Side-chain swaps in a nanobody against a diatom protein

The starting design was a 119-residue nanobody, modelled against a largely helical surface of a cyclic nucleotide-binding domain-containing protein from Thalassiosira oceanica. All structures here were computed, and the effect of each swap was judged from the predicted interface, not measured.

Target sequence: MVQKRVQKKDADAIYFLGLKHYFGELGLTKDISRVIELFTQAAELGSVKAHHKLGLVYYTGNGVKEDKSRGIHHWQQAAMKGNVESRHILGAAEHDNGNHQLAVQHWMISAKIGEQDSLNCIKELFMEGHATKAQYTEALLGYRDAVEEMKSSQREEAERLGI

Starting nanobody: QVQLAETGGGLVQPGGARTLSCAASESVSSMSAMGWYRQAPGKPRELVAEIYRGGYTDYGDSLKGRFTISRDNAANTVNLQMNNLAPEDTALYYCNAGKERGGRLLSYWGQGTQVTVSS

Computed backbone of the complex, before any changes:
Amino acid sequence: MVQKRVQKKDADAIYFLGLKHYFGELGLTKDISRVIELFTQAAELGSVKAHHKLGLVYYTGNGVKEDKSRGIHHWQQAAMKGNVESRHILGAAEHDNGNHQLAVQHWMISAKIGEQDSLNCIKELFMEGHATKAQYTEALLGYRDAVEEMKSSQREEAERLGI
Amino acid sequence: QVQLAETGGGLVQPGGARTLSCAASESVSSMSAMGWYRQAPGKPRELVAEIYRGGYTDYGDSLKGRFTISRDNAANTVNLQMNNLAPEDTALYYCNAGKERGGRLLSYWGQGTQVTVSS
Repeated sequence: MVQKRVQKKDADAIYFLGLKHYFGELGLTKDISRVIELFTQAAELGSVKAHHKLGLVYYTGNGVKEDKSRGIHHWQQAAMKGNVESRHILGAAEHDNGNHQLAVQHWMISAKIGEQDSLNCIKELFMEGHATKAQYTEALLGYRDAVEEMKSSQREEAERLGI
Repeated sequence: QVQLAETGGGLVQPGGARTLSCAASESVSSMSAMGWYRQAPGKPRELVAEIYRGGYTDYGDSLKGRFTISRDNAANTVNLQMNNLAPEDTALYYCNAGKERGGRLLSYWGQGTQVTVSS
């Protein structure tokens, strides 16, 4: 536990350094090789943000040759570690490929964690006839439960810290 | 050189909303990514939102839901809708674009537009 927290702090610092290289200077070439190196190091140390960003870079071909499989792999790693944005984006990627039921599967998971965009996407698929009313109802109820749980946890944390 | 011009800043009441717009001198659809960054006094520049090829987006921590980035190809702009603004959102907001040229990814910045949320 303590070792993982120290390692996570190092991972976040490396990720932040990668972001600084990613910003680049006006009209100058971004050092994309250095960015990839730093994000990869951060991901290996457990940075879910680094996995998420690598997914975007590879999947969209942002400064590298497009590699959708590698992008999806990174998003899967982040989603397995609980990154809600990566889970949502996996649903979007399946939707773009025409795989509506796989998109619902990903969006169901993220909606039940409290991601409103995922719930809205399932609603849109339901309205289009690509998701069932049962699927949308399940997502809506799961979303509501997650939002209520987050509010309860926030109140408990505030009381424990004396805020 | 890609030129970026931000509009939509100004003074806003807490809880208010604003839409920032970034006009580009080249097609916004030709960019590898476009986005919004902000810098408050004494703080480093931070990501607000980015939009990539294919419409995939990324947001700064805790900004998704309140802030929405979109691309308008007809107007040739990238827009940032900001809702439920708070004094902590006071910053200079910059547009950024990445464009591939000759096998290189070049970065371009606008001059920024100030958003001030009264305390």

Residues are numbered sequentially along each chain, not by an antibody scheme. CDR2 lay at the heart of the interface. Its Y52 rested on the target's L56, T60 and N62, while its Y56 lay against Y59, T60, W75 and I89 and hydrogen-bonded to Y59 and D96. The binder's E50 and D58 formed salt bridges with the target's K53, and in the framework, D61 paired with the target's K49 and K64 with its E115 and D117. CDR1 reached the target's N62, and CDR3 lay along the loop residues K30 and G63.

Trial 1. Two swaps in CDR3, L to V at position 106 and S to I at position 107, together raised predicted affinity. L106 had only grazed the target's T29, and valine found no lasting partner. S107 had leaned on the target's K30, whereas isoleucine settled against Y22, whose ring suits a nonpolar neighbour. That contact may have outweighed losses elsewhere, including the hydrogen bond from binder Y56 to target Y59, though neither swap can be credited alone. Both entered the running best.

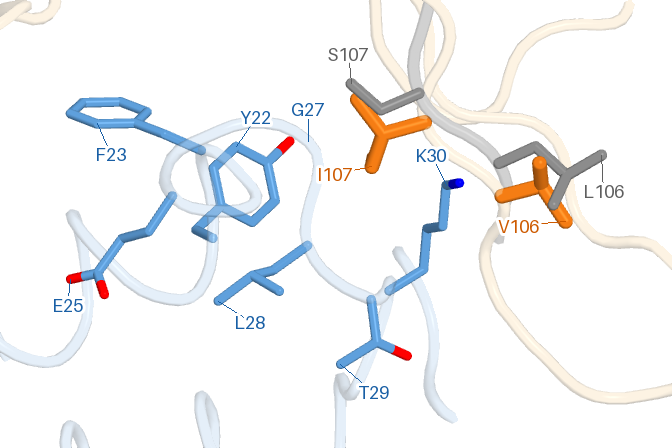
L to V at position 106 and S to I at position 107 near the target's Y22, T29 and K30, with old side chains in gray, new ones in orange and target residues in blue. Dashes in these pictures mark polar contacts in a single prediction; the description keeps to bonds found in a majority of the models.

Trial 2. Swapping R to Q at position 53 and Y to G at position 56, both in CDR2, was predicted to diminish binding greatly. R53 had hydrogen-bonded to the backbone of the target's T60, and Y56 had engaged Y59, I89 and D96. The nanobody now adopted a different pose, with Q53 bonded to the target's K49 and G56 just brushing D10. Losing the ring could have removed an anchor, but the two swaps were not separated.

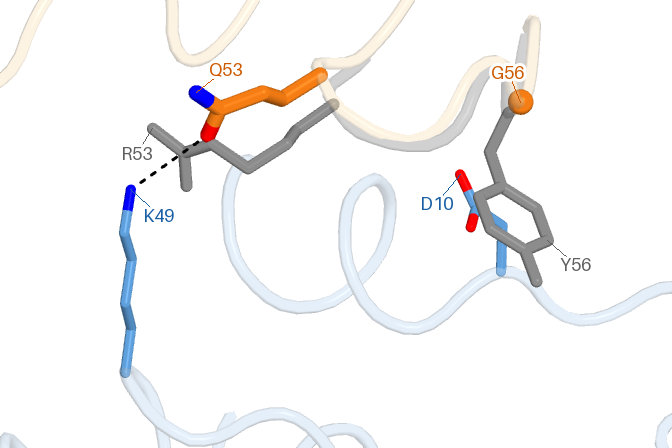
R to Q at position 53 and Y to G at position 56 near the target's D10 and K49, with the old binder laid onto the new pose.

Trial 3. With E to W at position 100, in CDR3, predicted affinity fell steeply. The glutamate had only skimmed the target's G61 and G63, and the variant could not be placed reliably. A bulky indole may fit poorly beside that loop, although such faint contacts do little to explain the size of the fall.

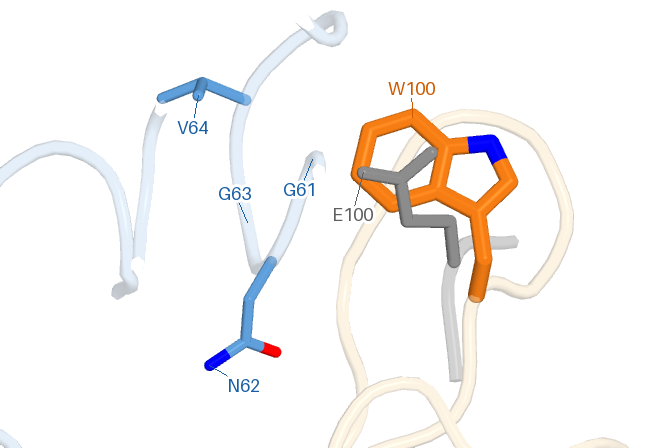
E to W at position 100 beside the target's loop from G61 to V64.

Trial 4. S to T at position 29, in CDR1, left predicted affinity about where it was. Neither residue made lasting contact with the target, so the extra methyl group presumably had nothing to act on. The running best kept its serine.

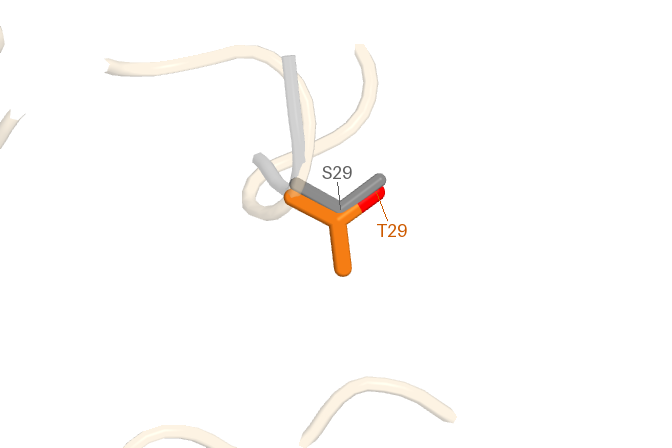
S to T at position 29, with no target residue near enough to be drawn.

Trial 5. Y to H at position 56 was expected to hurt badly. Tyrosine had rested on the target's Y59 and I89 while hydrogen-bonding to D96; with histidine, no convincing complex emerged. The shorter, more polar imidazole probably could not both cover the hydrophobic patch and reach the aspartate.

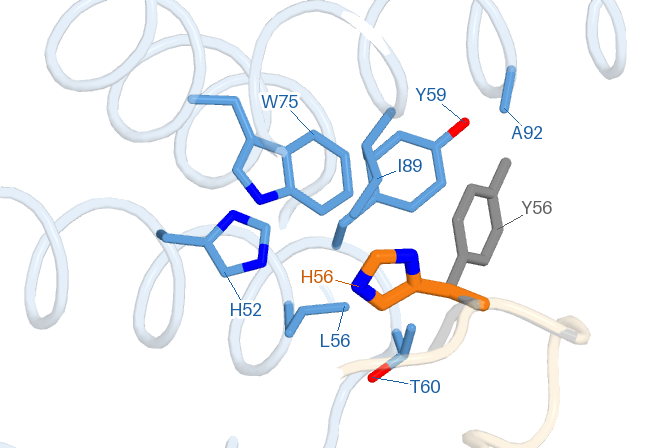
Y to H at position 56, laid onto the earlier design's pose, among the target's Y59, W75 and I89.

Trial 6. Predicted affinity dropped sharply with Y to I at position 56. Isoleucine still touched the target's Y59 but gave up I89 and the hydrogen bond to D96, and the binder's Y52 lost its bond to the target's K53. Hydrophobicity alone seemed insufficient here without tyrosine's reach and polar tip.

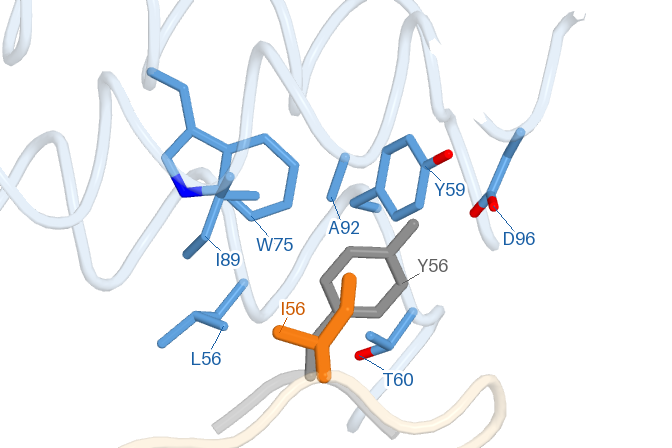
Y to I at position 56 near the target's Y59, I89 and D96.

Trial 7. I to E at position 107 was predicted to diminish binding severely. The side chain left the target's Y22 for K30, lying against the lysine and forming a salt bridge. An exposed ion pair competes with water and often yields little, so it was probably a poor trade for nonpolar contact with the ring.

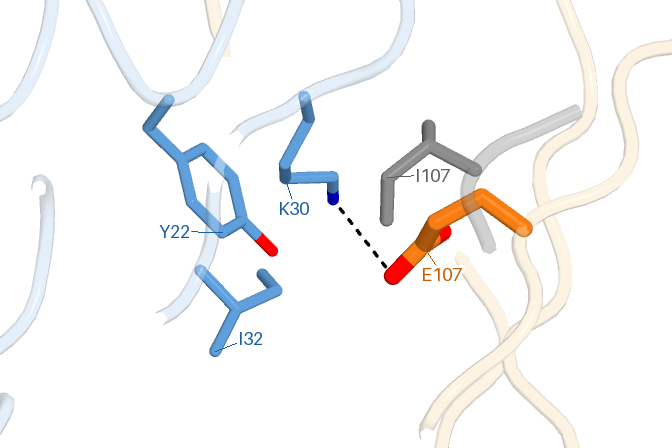
I to E at position 107 with the target's Y22, K30 and I32.

Trial 8. G to D at position 98, in CDR3, was expected to help. Glycine had made no stable contact, whereas aspartate lay against the target's Y22 and hydrogen-bonded to both Y22 and N62. A short carboxylate appeared well placed to accept bonds from that hydroxyl and amide. The binder's W109 also came to rest on Y22, while its S32 eased away from N62. The swap joined the running best.

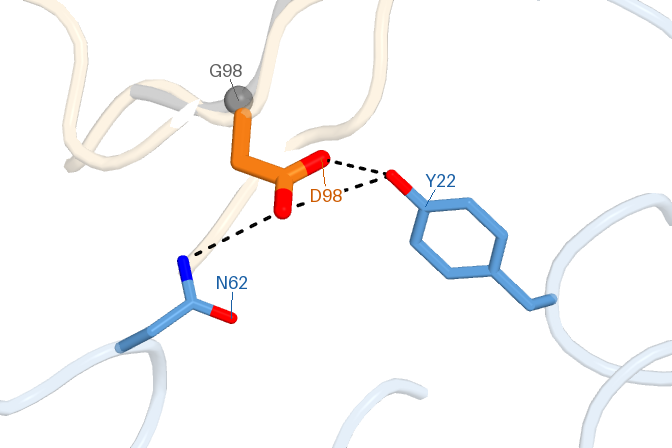
G to D at position 98 beside the target's Y22 and N62.

Trial 9. A large fall in predicted affinity followed D to I at position 98. The variant had no dependable pose, and isoleucine could not supply aspartate's hydrogen bonds to the target's Y22 and N62. Since glycine had docked without those bonds, the branched, nonpolar side chain may also have crowded this polar spot.

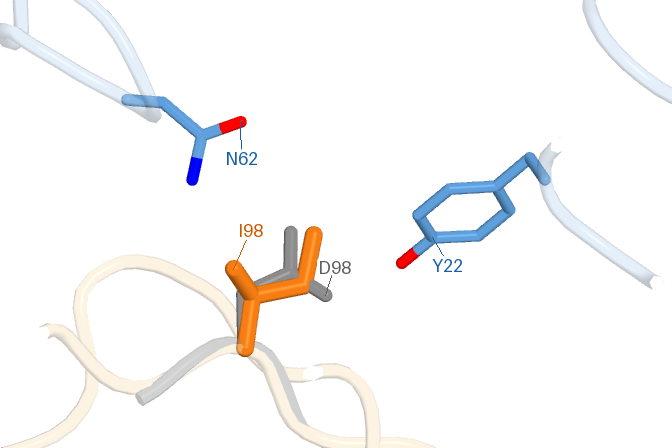
D to I at position 98, laid onto the earlier design's pose, near the target's Y22 and N62.

Trial 10. Pairing Y to L at position 52 with Y to I at position 56 was expected to hurt a great deal. The two CDR2 rings had covered the target's L56, T60, N62, Y59, W75 and I89, and without them the placement became uncertain. Isoleucine at 56 had already been costly alone, so leucine's share could not be judged.

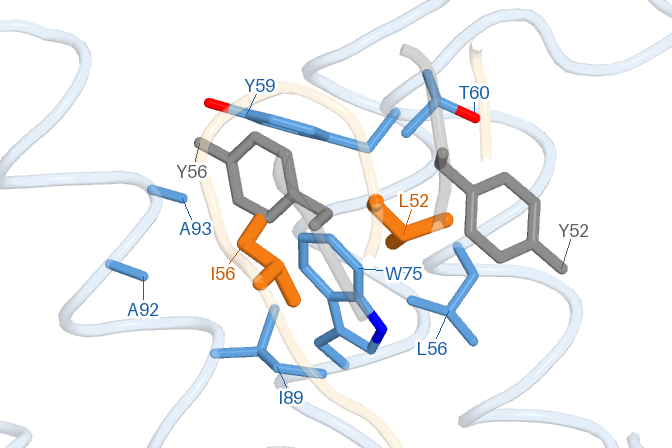
Y to L at position 52 and Y to I at position 56 near the target's L56, Y59, T60 and I89.

Trial 11. Y to F at position 52 made little difference to predicted binding. Phenylalanine lost the hydrogen bond to the target's K53 but kept the seat on L56, T60 and N62, and the binder's Y56 gained contact with T60. The hydroxyl therefore looked dispensable. The running best retained tyrosine.

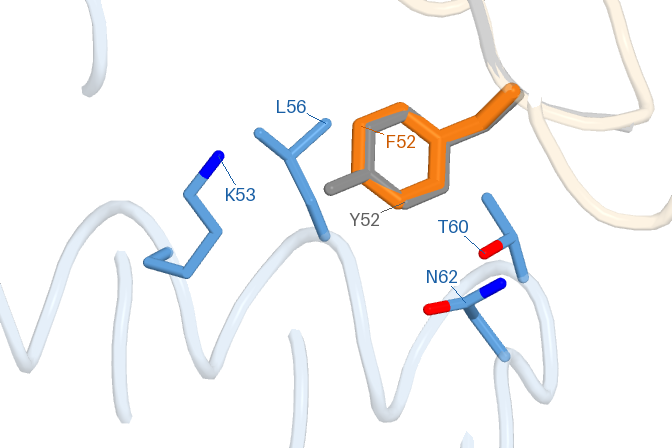
Y to F at position 52 with the target's K53, L56, T60 and N62.

Trial 12. When Y to D at position 56 was combined with T to M at position 57, predicted affinity plunged. T57 had been at the margin of the target's L56 and I89, and the variant found no trustworthy pose. Aspartate would put negative charge on a hydrophobic patch near the target's own D96, a likely cause, though methionine may have contributed.

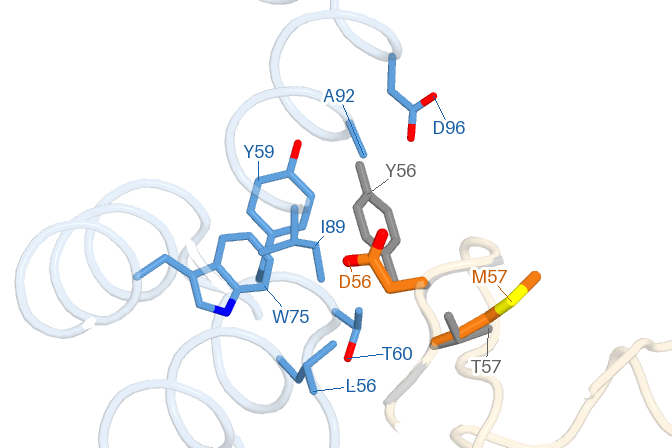
Y to D at position 56 and T to M at position 57, laid onto the earlier design's pose, near the target's L56, Y59, I89 and D96.

Trial 13. Y to T at position 52 was predicted to diminish binding drastically. No reliable arrangement replaced the one in which tyrosine had covered the target's L56, T60 and N62. Given that phenylalanine was tolerated, the missing piece was most likely the broad, flat ring.

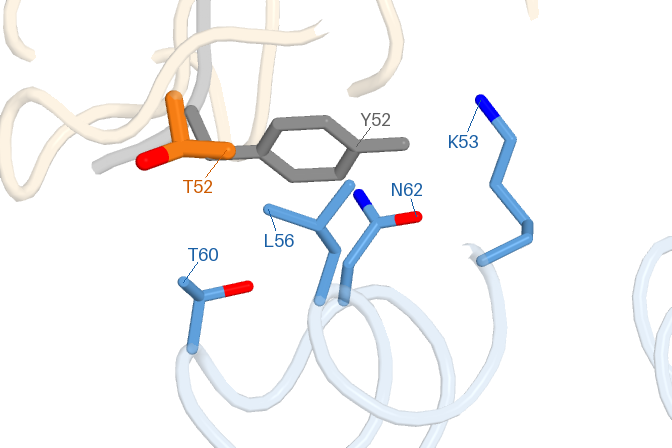
Y to T at position 52, laid onto the earlier design's pose, by the target's K53, L56, T60 and N62.

Trial 14. A to T at position 33, in CDR1, lowered predicted affinity. Alanine had lightly touched the target's N62, and threonine added only a glancing contact with Y22. Meanwhile the hydrogen bonds from binder D98 to target N62 and from binder Y52 to target K53 disappeared, suggesting that the added bulk nudged its neighbours out of position.

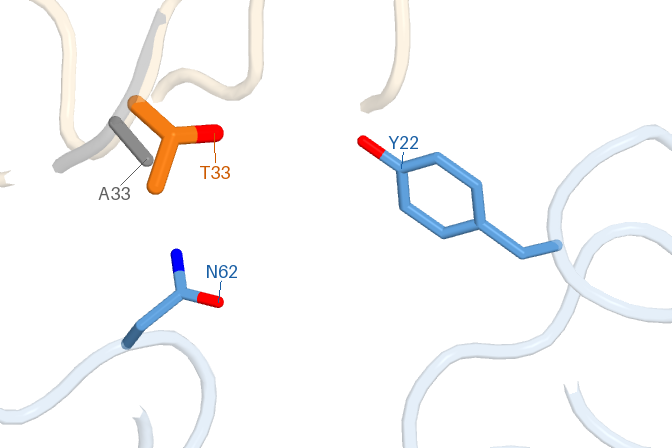
A to T at position 33 near the target's Y22 and N62.

Trial 15. L to T at position 105, in CDR3, was predicted to boost binding. Leucine had touched the target's I32, N62 and G63. Threonine kept I32 and G63, and its backbone now hydrogen-bonded to that of I32, perhaps because a smaller, beta-branched residue let the chains draw closer. The binder's S32, N96 and R104 gained contact with the target's N62, Y22 and D31, respectively, although its Y52 lost the bond to K53. This swap was kept.

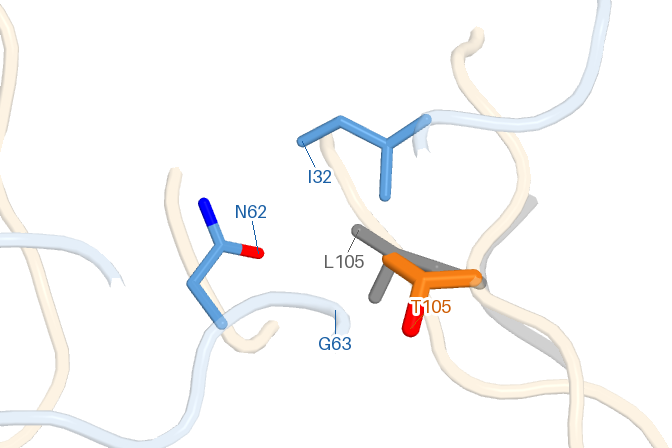
L to T at position 105 with the target's I32, N62 and G63.

That last design was the overall best, with a confidently modelled interface and a predicted affinity far above the start's. It carried four swaps, all in CDR3: G to D at position 98, L to T at 105, L to V at 106 and S to I at 107.

Final nanobody: QVQLAETGGGLVQPGGARTLSCAASESVSSMSAMGWYRQAPGKPRELVAEIYRGGYTDYGDSLKGRFTISRDNAANTVNLQMNNLAPEDTALYYCNADKERGGRTVIYWGQGTQVTVSS

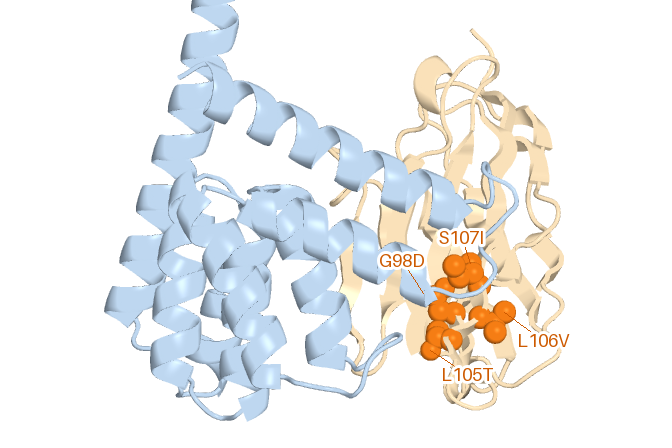
The whole final complex, with the target in pale blue, the binder in pale orange and the side chains that differ from the start as orange spheres.

Against this target, the predictions favored two aromatic anchors in CDR2: tyrosine at binder position 56, spanning the target's Y59 and I89 to reach D96, and tyrosine or phenylalanine at 52, over L56, T60 and N62. In CDR3 they favored aspartate at 98 to link the target's Y22 and N62, nonpolar isoleucine at 107 against Y22 and I32, and compact threonine at 105, with the backbones of 105 and 107 bonding to the target's I32 and K30. The binder's Y37 and W109 added aromatic contact with Y22 and F23. The salt bridges from its E50, D58, D61 and K64 were present in both the starting and final designs but were never varied. The predictions argued against smaller or aliphatic replacements for either anchor, extra bulk at 33, tryptophan at 100, isoleucine at 98, and trading the nonpolar contact at 107 for a salt bridge.